# Side-chain preferences of a minibinder against ribosomal protein uL22

The target is the bacterial large ribosomal subunit protein uL22: MEAYAKAKWVGYPVNKVRLVMELIKGKDVETAINILNFTPNFAAKSIMKTLKSAVANLIDNNRETAVDTNSVFINTMYADEGPTMKRFKPRAQGRATRIRKRTSHIYIKVATKE

The starting design is a helical minibinder of 80 residues: NNMSSSEKKRVARLRRRLIILMIRMLWYLQALAENGYDDEDLDKMVLNIAKSYNQATDEKSLKKVMETAEAAIKKLEKLL

This is the structural model for those sequences.
């Protein structure tokens, strides 16, 4: 059994997302969630949300099967670079500083081992 | 590789400790980035350690990853 989820326009550079992904690559879902809970940035939160969505899709697609969550693992996971967004940060006296916010697109597929 | 029960336990301990060290590296990278040190070479260093961790299959290779991880921790701590 397999299912996937995507997250688009995640507000982190792809290299930061891929760092977190490498830590959880190939792990069972329970272990991956534990690692992500201790990981320090919002990329980890976005990855965890997407991972949980993939697991929910697996359960929803197979409602007549008792899915053993201990048997669910990350099968495929990658991130692609999204567009860079231009933002302004307010400064005193009406001046604004232009900032650049890089984005990523996340794909996570989970599967049962059996 | 056919590992003994004793070697399996040592490998598991090394893997758990390496996960903790790599999480600490991410904490250091985040702190450095917040202070203006968002250095892609540091990101690549940590990524390569994580890849080496994932490729390691036995105690010998995990010990090499551990040495590299400990050196990386010391490097990151000096930059804070």
């Amino acid at each position: 059994m397999e299912a996937y989820a995507k997250a688009k326009w995640v507000g982190y550079p792809v290299n930061k997302v891929r760092l977190v992904m490498e830590l959880i690559k190939g792990k069972d879902v329970e272990t991956a969630i534990n690692i992500l809970n201790f990981t320090p940035n919002f990329a980890a939160k976005s990855i965890m949300k997407t991972l949980k969505s993939a697991v929910a899709n697996l359960i929803d697609n197979n409602r007549e099967t008792a899915v053993d969550t201990n048997s669910v693992f990350i099968n495929t996971m990658y991130a692609d670079e999204g567009p860079t967004m231009k933002r302004f940060k307010p400064r005193a006296q009406g001046r604004a500083t232009r900032i650049r916010k890089r984005t990523s697109h996340i794909y996570i597929k989970v599967a049962t081992k059996e | 590789n056919n590992m003994s029960s004793s070697e399996k336990k040592r490998v598991a301990r090394l893997r758990r400790r390496l996960i903790i060290l790599m999480i600490r590296m991410l904490w250091y990278l985040q702190a450095l980035a917040e202070n203006g040190y968002d250095d892609e070479d540091l990101d690549k260093m940590v990524l390569n350690i994580a890849k080496s961790y994932n490729q390691a299959t036995d105690e010998k290779s995990l010990k090499k990853v551990m040495e590299t991880a400990e050196a990386a921790i010391k490097k990151l701590e000096k930059l804070l």

The site comprises a helical stretch of the target bearing Asn15, Lys16, Leu19, Glu22 and Leu23, and an adjoining nonpolar patch around Ile35, Phe38 and the loop residue Pro40. The binder's first helix covers the patch, while its second lies against the helical stretch. All structures and binding changes described here are computational predictions rather than measurements. Each variant is made from, and compared with, the best design so far, termed the baseline.

## Around target Pro40 and Glu22

The first variant swaps binder Lys9 to Arg, Gln30 to Lys and Glu67 to Lys. Only Gln30 has a steady partner, target Pro40. In comparison to the starting design, this binder shows a predicted gain in affinity. Lys30 keeps Pro40 and also reaches target Phe42, plausibly because its long aliphatic stem suits both rings. The other new residues make no lasting contact, although their contribution cannot be excluded. All three swaps enter the baseline.

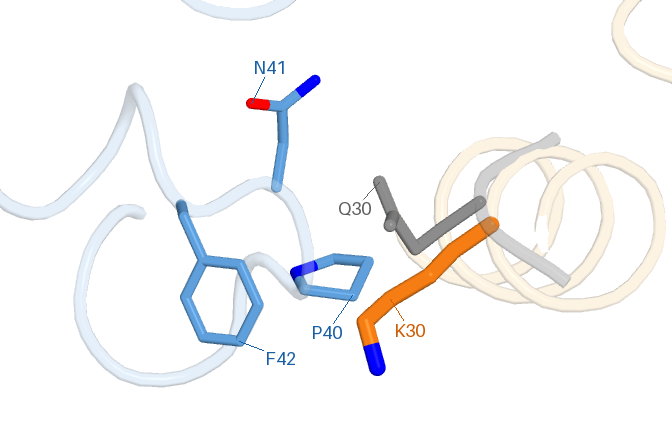
Binder Gln30 to Lys beside target Pro40, Asn41 and Phe42, with the old side chain gray, the new one orange and target residues blue. Throughout, dashed lines are the polar contacts of just the one model drawn; the description keeps to bonds found in a majority of the models.

The next variant combines Leu26 to Trp, Leu47 to Gln and Asn54 to Phe. Leu26 rests on target Leu19 and Pro40, Leu47 on target Leu19 and Glu22, and Asn54 hydrogen-bonds to that glutamate's backbone and side chain. Predicted recognition of the target is far poorer. No reliable bound arrangement emerges, but phenylalanine cannot supply those hydrogen bonds, and tryptophan may crowd the interface.

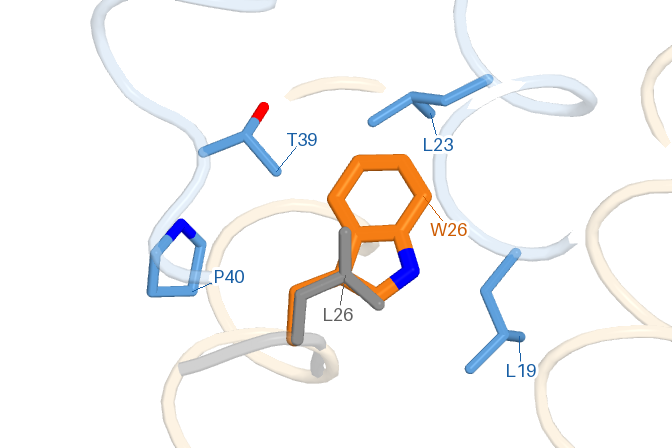
Binder Leu26 to Trp, overlaid on the baseline pose, with target Leu19, Leu23, Thr39 and Pro40.

Lys30 to Arg, Leu47 to Val and Asn54 to Asp alter the binder's contacts with target Pro40, Phe42, Leu19 and Glu22. Engineered into the baseline, they greatly loosen modelled binding. The binder's placement is uncertain. One possible cause is that Asp54 brings a negative charge toward the target glutamate in place of a hydrogen-bond donor.

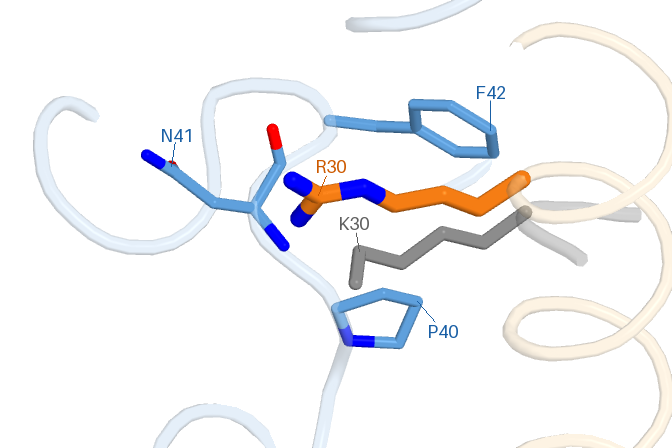
Binder Lys30 to Arg near target Pro40, Asn41 and Phe42.

Ile23 to Phe and Lys30 to Trp enlarge first-helix residues that lie, respectively, on target Phe38 and on target Pro40 and Phe42. As far as predicted binding goes, the pair is strongly detrimental. Phe23 spreads across target Leu23, Ile35, Phe38 and Thr39, and binder Asn54 gains a hydrogen bond to target Lys27, but Trp30 moves to target Tyr12 and Lys16. Binder Leu26 leaves target Pro40, while binder Trp27 and Asp43 lose their hydrogen bonds to the target's Phe38 backbone and Asn15. The added bulk seems to displace more useful contacts than it creates.

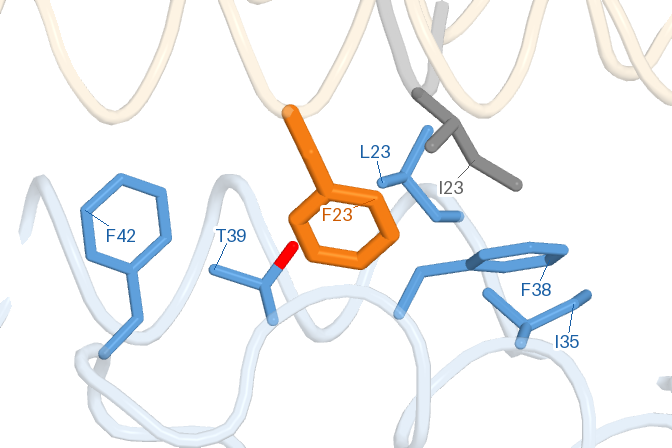
Binder Ile23 to Phe among target Leu23, Ile35, Phe38, Thr39 and Phe42.

## The surface formed by target Leu19 and Leu23

Ala50 to Leu is paired with Lys74 to Arg. Ala50, on the second helix, touches target Glu22, whereas Lys74, on the third, has no steady partner. With these swaps, the binder is expected to bind more avidly. Leu50 retains Glu22 and extends to target Leu19 and Leu23, probably covering nonpolar surface beyond alanine's reach. Arg74 stays unengaged, making Leu50 the likelier cause, though it is not tested alone. Both swaps are carried forward.

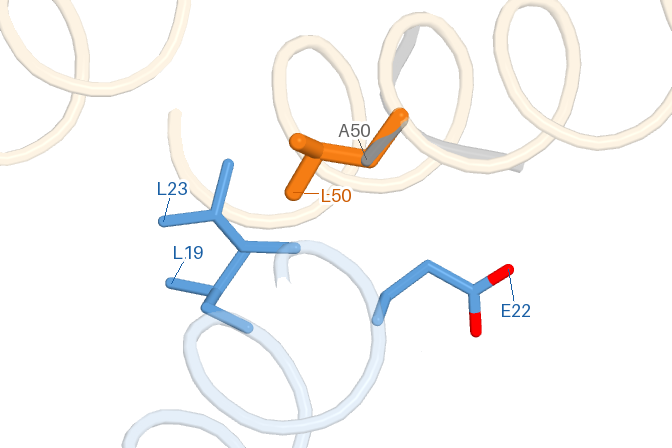
Binder Ala50 to Leu with target Leu19, Glu22 and Leu23.

Leu29 to Trp, Leu50 to Phe and Lys51 to Tyr introduce aromatic rings on both contacting helices. Leu29 only grazes target Leu19 and Phe42, Leu50 holds the contacts just described, and Lys51 lies against target Glu22. In this variant, computed binding is sharply diminished. The complex has no well-defined geometry, so crowding by the rings remains a conjecture.

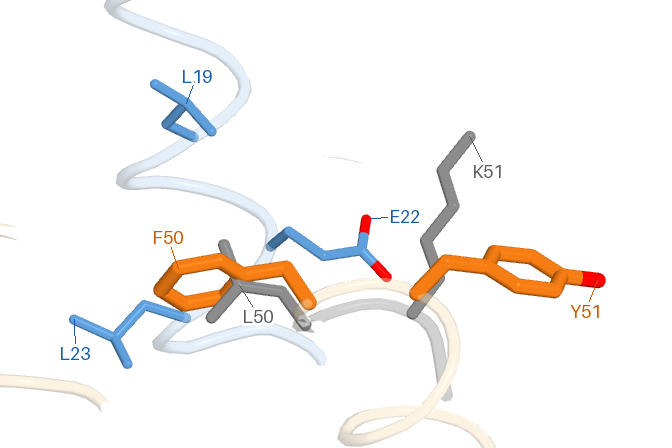
Binder Leu50 to Phe and Lys51 to Tyr, overlaid on the baseline pose, with target Leu19, Glu22 and Leu23.

Leu26 to Ile, Leu29 to Ser and Leu47 to Glu replace binder leucines that all border target Leu19. Relative to the baseline, the binder carrying them shows a large predicted loss of affinity. It cannot be placed with confidence. Serine and glutamate would make the surroundings of Leu19 more polar, and Glu47 may also repel target Glu22.

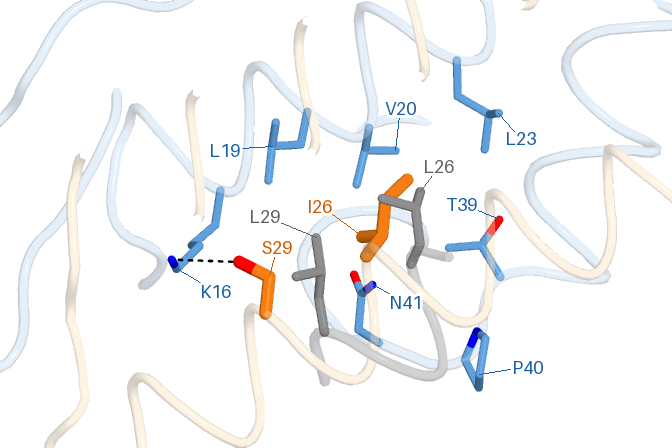
Binder Leu26 to Ile and Leu29 to Ser near target Lys16, Leu19, Leu23 and Pro40.

Another variant joins Leu26 to Tyr, Lys30 to Met and Asn54 to His. The first two positions share target Pro40, and the third bonds to target Glu22. Modelled recognition is much poorer, with no dependable structure to inspect. Tyrosine may be too large for the leucine's place, and histidine may not reproduce the hydrogen-bonding geometry of asparagine.

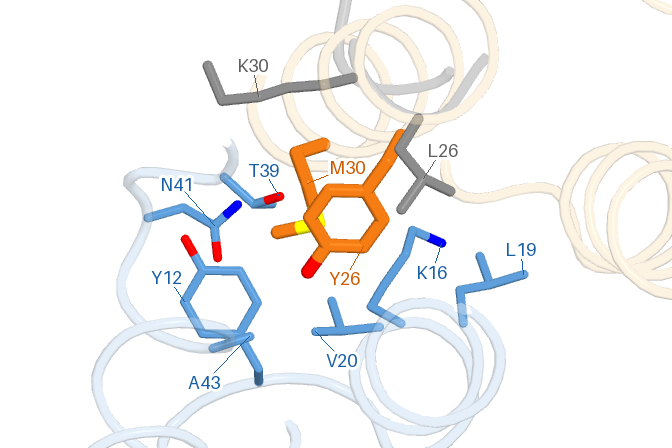
Binder Leu26 to Tyr and Lys30 to Met near target Tyr12, Lys16, Leu19 and Asn41.

## The target patch from Ile35 to Phe42

Leu29 to Phe and Lys30 to Arg change binder neighbours that both meet target Phe42, the leucine only lightly. Introduced into the baseline, they are predicted to loosen binding severely. No clear binding mode is found. Since arginine preserves the positive charge, altered size or shape at either position is the more plausible explanation.

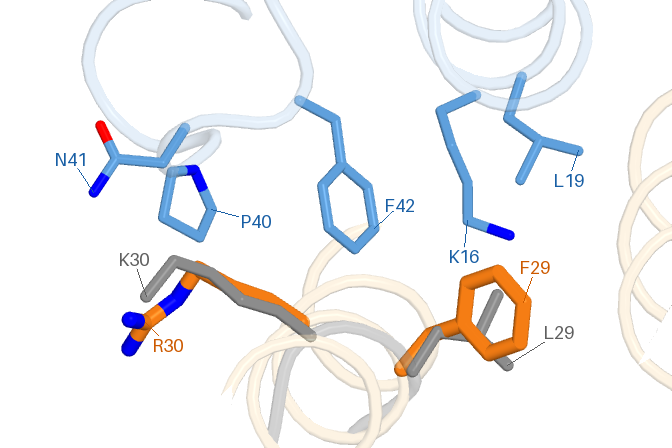
Binder Leu29 to Phe and Lys30 to Arg with target Lys16, Leu19, Pro40, Asn41 and Phe42.

Ile23 to Thr, Trp27 to Met and Asn54 to Val come next. Ile23 lies on target Phe38, Trp27 hydrogen-bonds to that residue's backbone while covering target Pro40, and Asn54 engages target Glu22. For computed binding, the combination is highly detrimental. The pose is unresolved, but neither methionine nor valine has a side-chain donor, so lost hydrogen bonds probably contribute. Threonine also offers the target's ring less nonpolar surface.

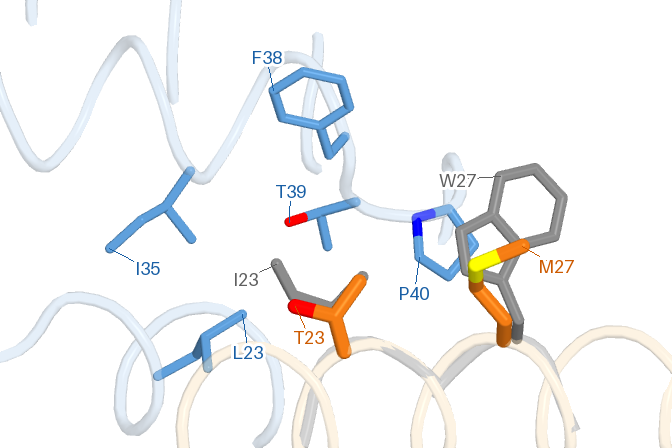
Binder Ile23 to Thr and Trp27 to Met, overlaid on the baseline pose, with target Leu23, Ile35, Phe38, Thr39 and Pro40.

Ile19 to Val shortens the binder residue on target Ile35, and Leu26 to Ile moves a branch point in the one spanning target Leu19 and Pro40. With this pair, the binder is expected to bind far less avidly. Val19 keeps its partner, but Ile26 shifts to target Leu23 and Phe42, and binder Leu50 loses Leu23. This suggests that shape at position 26 matters beyond hydrophobicity, although the valine may share responsibility.

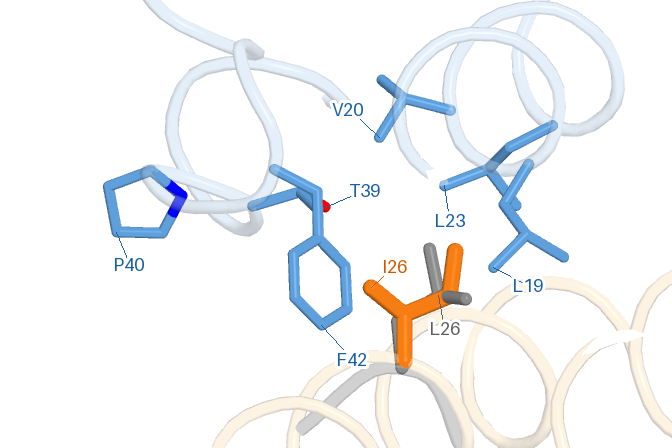
Binder Leu26 to Ile among target Leu19, Leu23, Pro40 and Phe42.

## Along the target helix from Asn15 to Leu23

Leu47 to Phe and Leu50 to Ile modify binder residues that both touch target Leu19 and Glu22, with Leu50 also reaching target Leu23. Here, predicted binding is roughly preserved. Phe47 adds target Arg18, whereas Ile50 retains only Glu22. Elsewhere, binder Lys30 gains target Asn41 and binder Lys51 leaves Glu22. Broader coverage by the ring may offset the losses. Neither swap is carried forward.

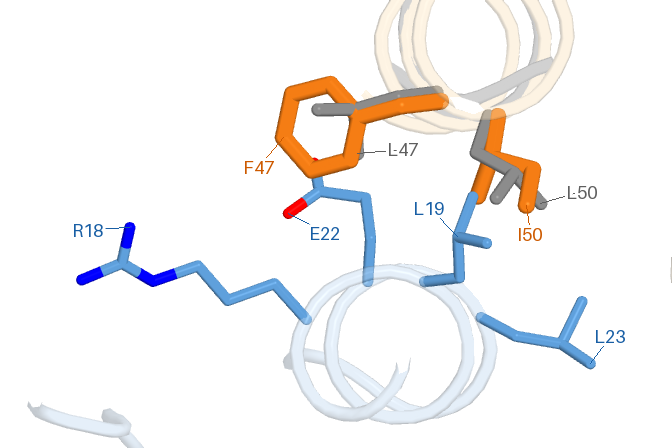
Binder Leu47 to Phe and Leu50 to Ile with target Arg18, Leu19, Glu22 and Leu23.

Leu29 to Phe is then combined with Leu47 to Lys. Leu29 skims target Leu19 and Phe42, while Leu47 sits against target Leu19 and Glu22. Compared with the baseline, this binder shows a steep drop in computed affinity. Phe29 contacts target Lys16, Leu19 and Phe42, but Lys47 keeps only Leu19 and forms no salt bridge with Glu22. Binder Leu26 and Asp43 lose their packing against Leu19, and Asp43 also against Lys16, suggesting that the ring competes for surface already in use.

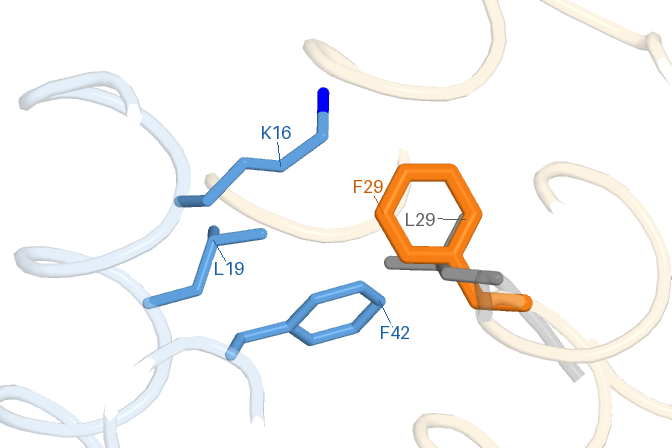
Binder Leu29 to Phe beside target Lys16, Leu19 and Phe42.

Ile23 to Leu, Asp38 to Pro and Leu50 to Ala affect, in turn, the contact with target Phe38, a salt bridge from the binder's loop to target Lys16, and the packing around target Leu23. Recognition is predicted to be far poorer, and no trustworthy pose results. Proline removes the charge and constrains the loop, while alanine withdraws nonpolar bulk; either could contribute.

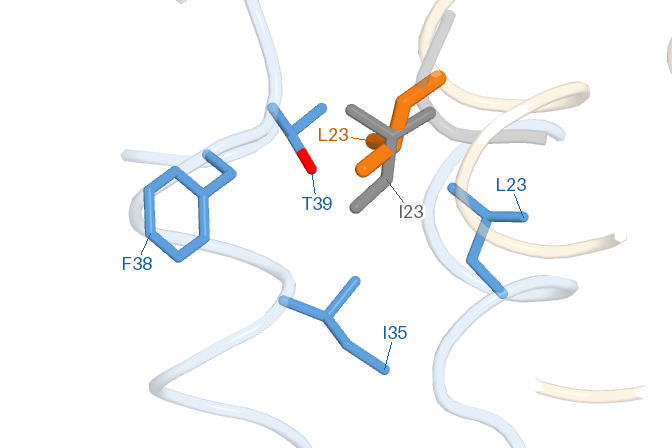
Binder Ile23 to Leu with target Leu23, Ile35, Phe38 and Thr39.

Asp38 to Thr, Leu47 to Val and Tyr53 to Trp change the same salt-bridging residue, the leucine on target Leu19 and Glu22, and a tyrosine that just brushes target Lys27. Built into the baseline, they greatly weaken modelled binding. The new contacts cannot be assigned reliably. Threonine lacks the charge to pair with target Lys16, and valine may be too short to replace leucine.

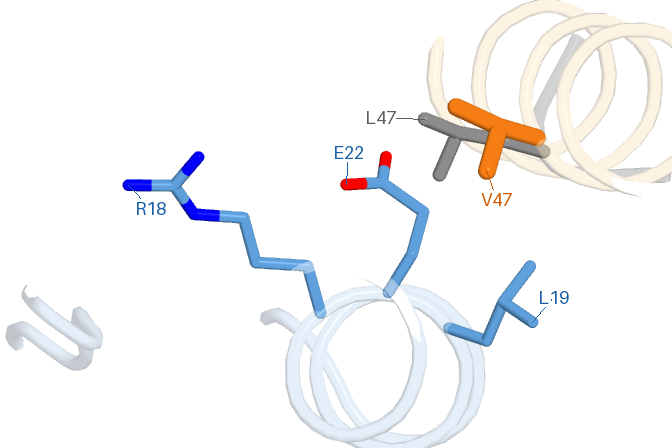
Binder Leu47 to Val, overlaid on the baseline pose, with target Arg18, Leu19 and Glu22.

Leu26 to Ile, Asp43 to Ser and Leu47 to Met all involve binder residues touching target Leu19. Asp43 also hydrogen-bonds to target Asn15 and forms a salt bridge with target Lys16. In terms of predicted binding, the set is strongly detrimental. Met47 covers target Arg18, Leu19 and Glu22, but Ser43 scarcely reaches the target. Ile26 again leaves Leu19 and meets target Leu23, which binder Leu50 again loses. Both the missing polar interactions and this recurring rearrangement are plausible causes.

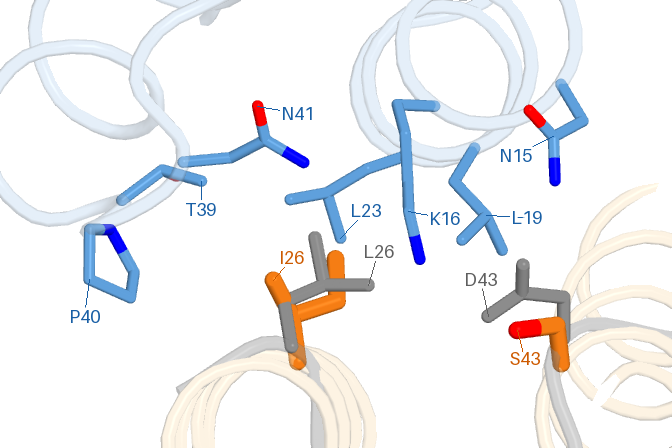
Binder Leu26 to Ile and Asp43 to Ser near target Asn15, Lys16, Leu19, Leu23 and Pro40.

## The interface as a whole

The best design carries Lys9 to Arg, Gln30 to Lys, Ala50 to Leu, Glu67 to Lys and Lys74 to Arg. Its interface is modelled with confidence, and it is predicted to bind far better than the starting design.

Its sequence is: NNMSSSEKRRVARLRRRLIILMIRMLWYLKALAENGYDDEDLDKMVLNILKSYNQATDEKSLKKVMKTAEAAIRKLEKLL

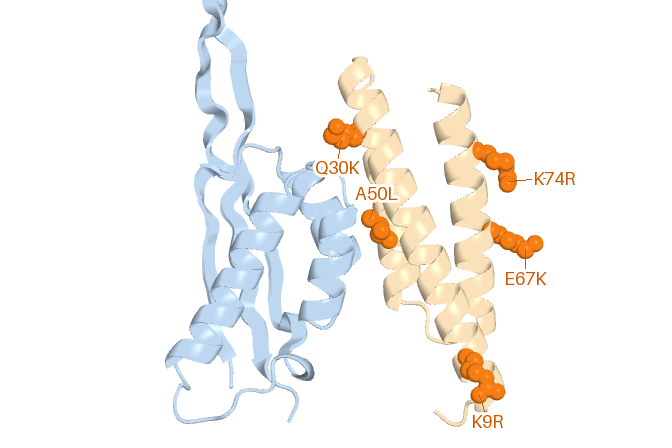
The final complex, with the target pale blue, the binder pale orange and side chains that differ from the start as orange spheres.

The predictions favor a binder that covers target Leu19 and Leu23 with closely fitted nonpolar side chains, supplied here by Met22, Leu26, Val46, Leu47 and Leu50. Phenylalanine at 47 is tolerated alongside isoleucine at 50. On the adjoining patch, they favor binder Ile19 and Ile23 against target Ile35 and Phe38, and Lys30 across target Pro40 and Phe42.

Around this core, the favored design retains hydrogen-bond donors, Trp27 for the target's Phe38 backbone and Asn54 for target Glu22, and the acidic Asp38 and Asp43 for target Lys16. Because every variant combines swaps, these individual preferences remain inferences. With that qualification, the predictions argue against aromatic residues at binder positions 26 and 29, isoleucine at 26, short or polar residues at 47, and any swap that gives up the surrounding hydrogen bonds and salt bridges.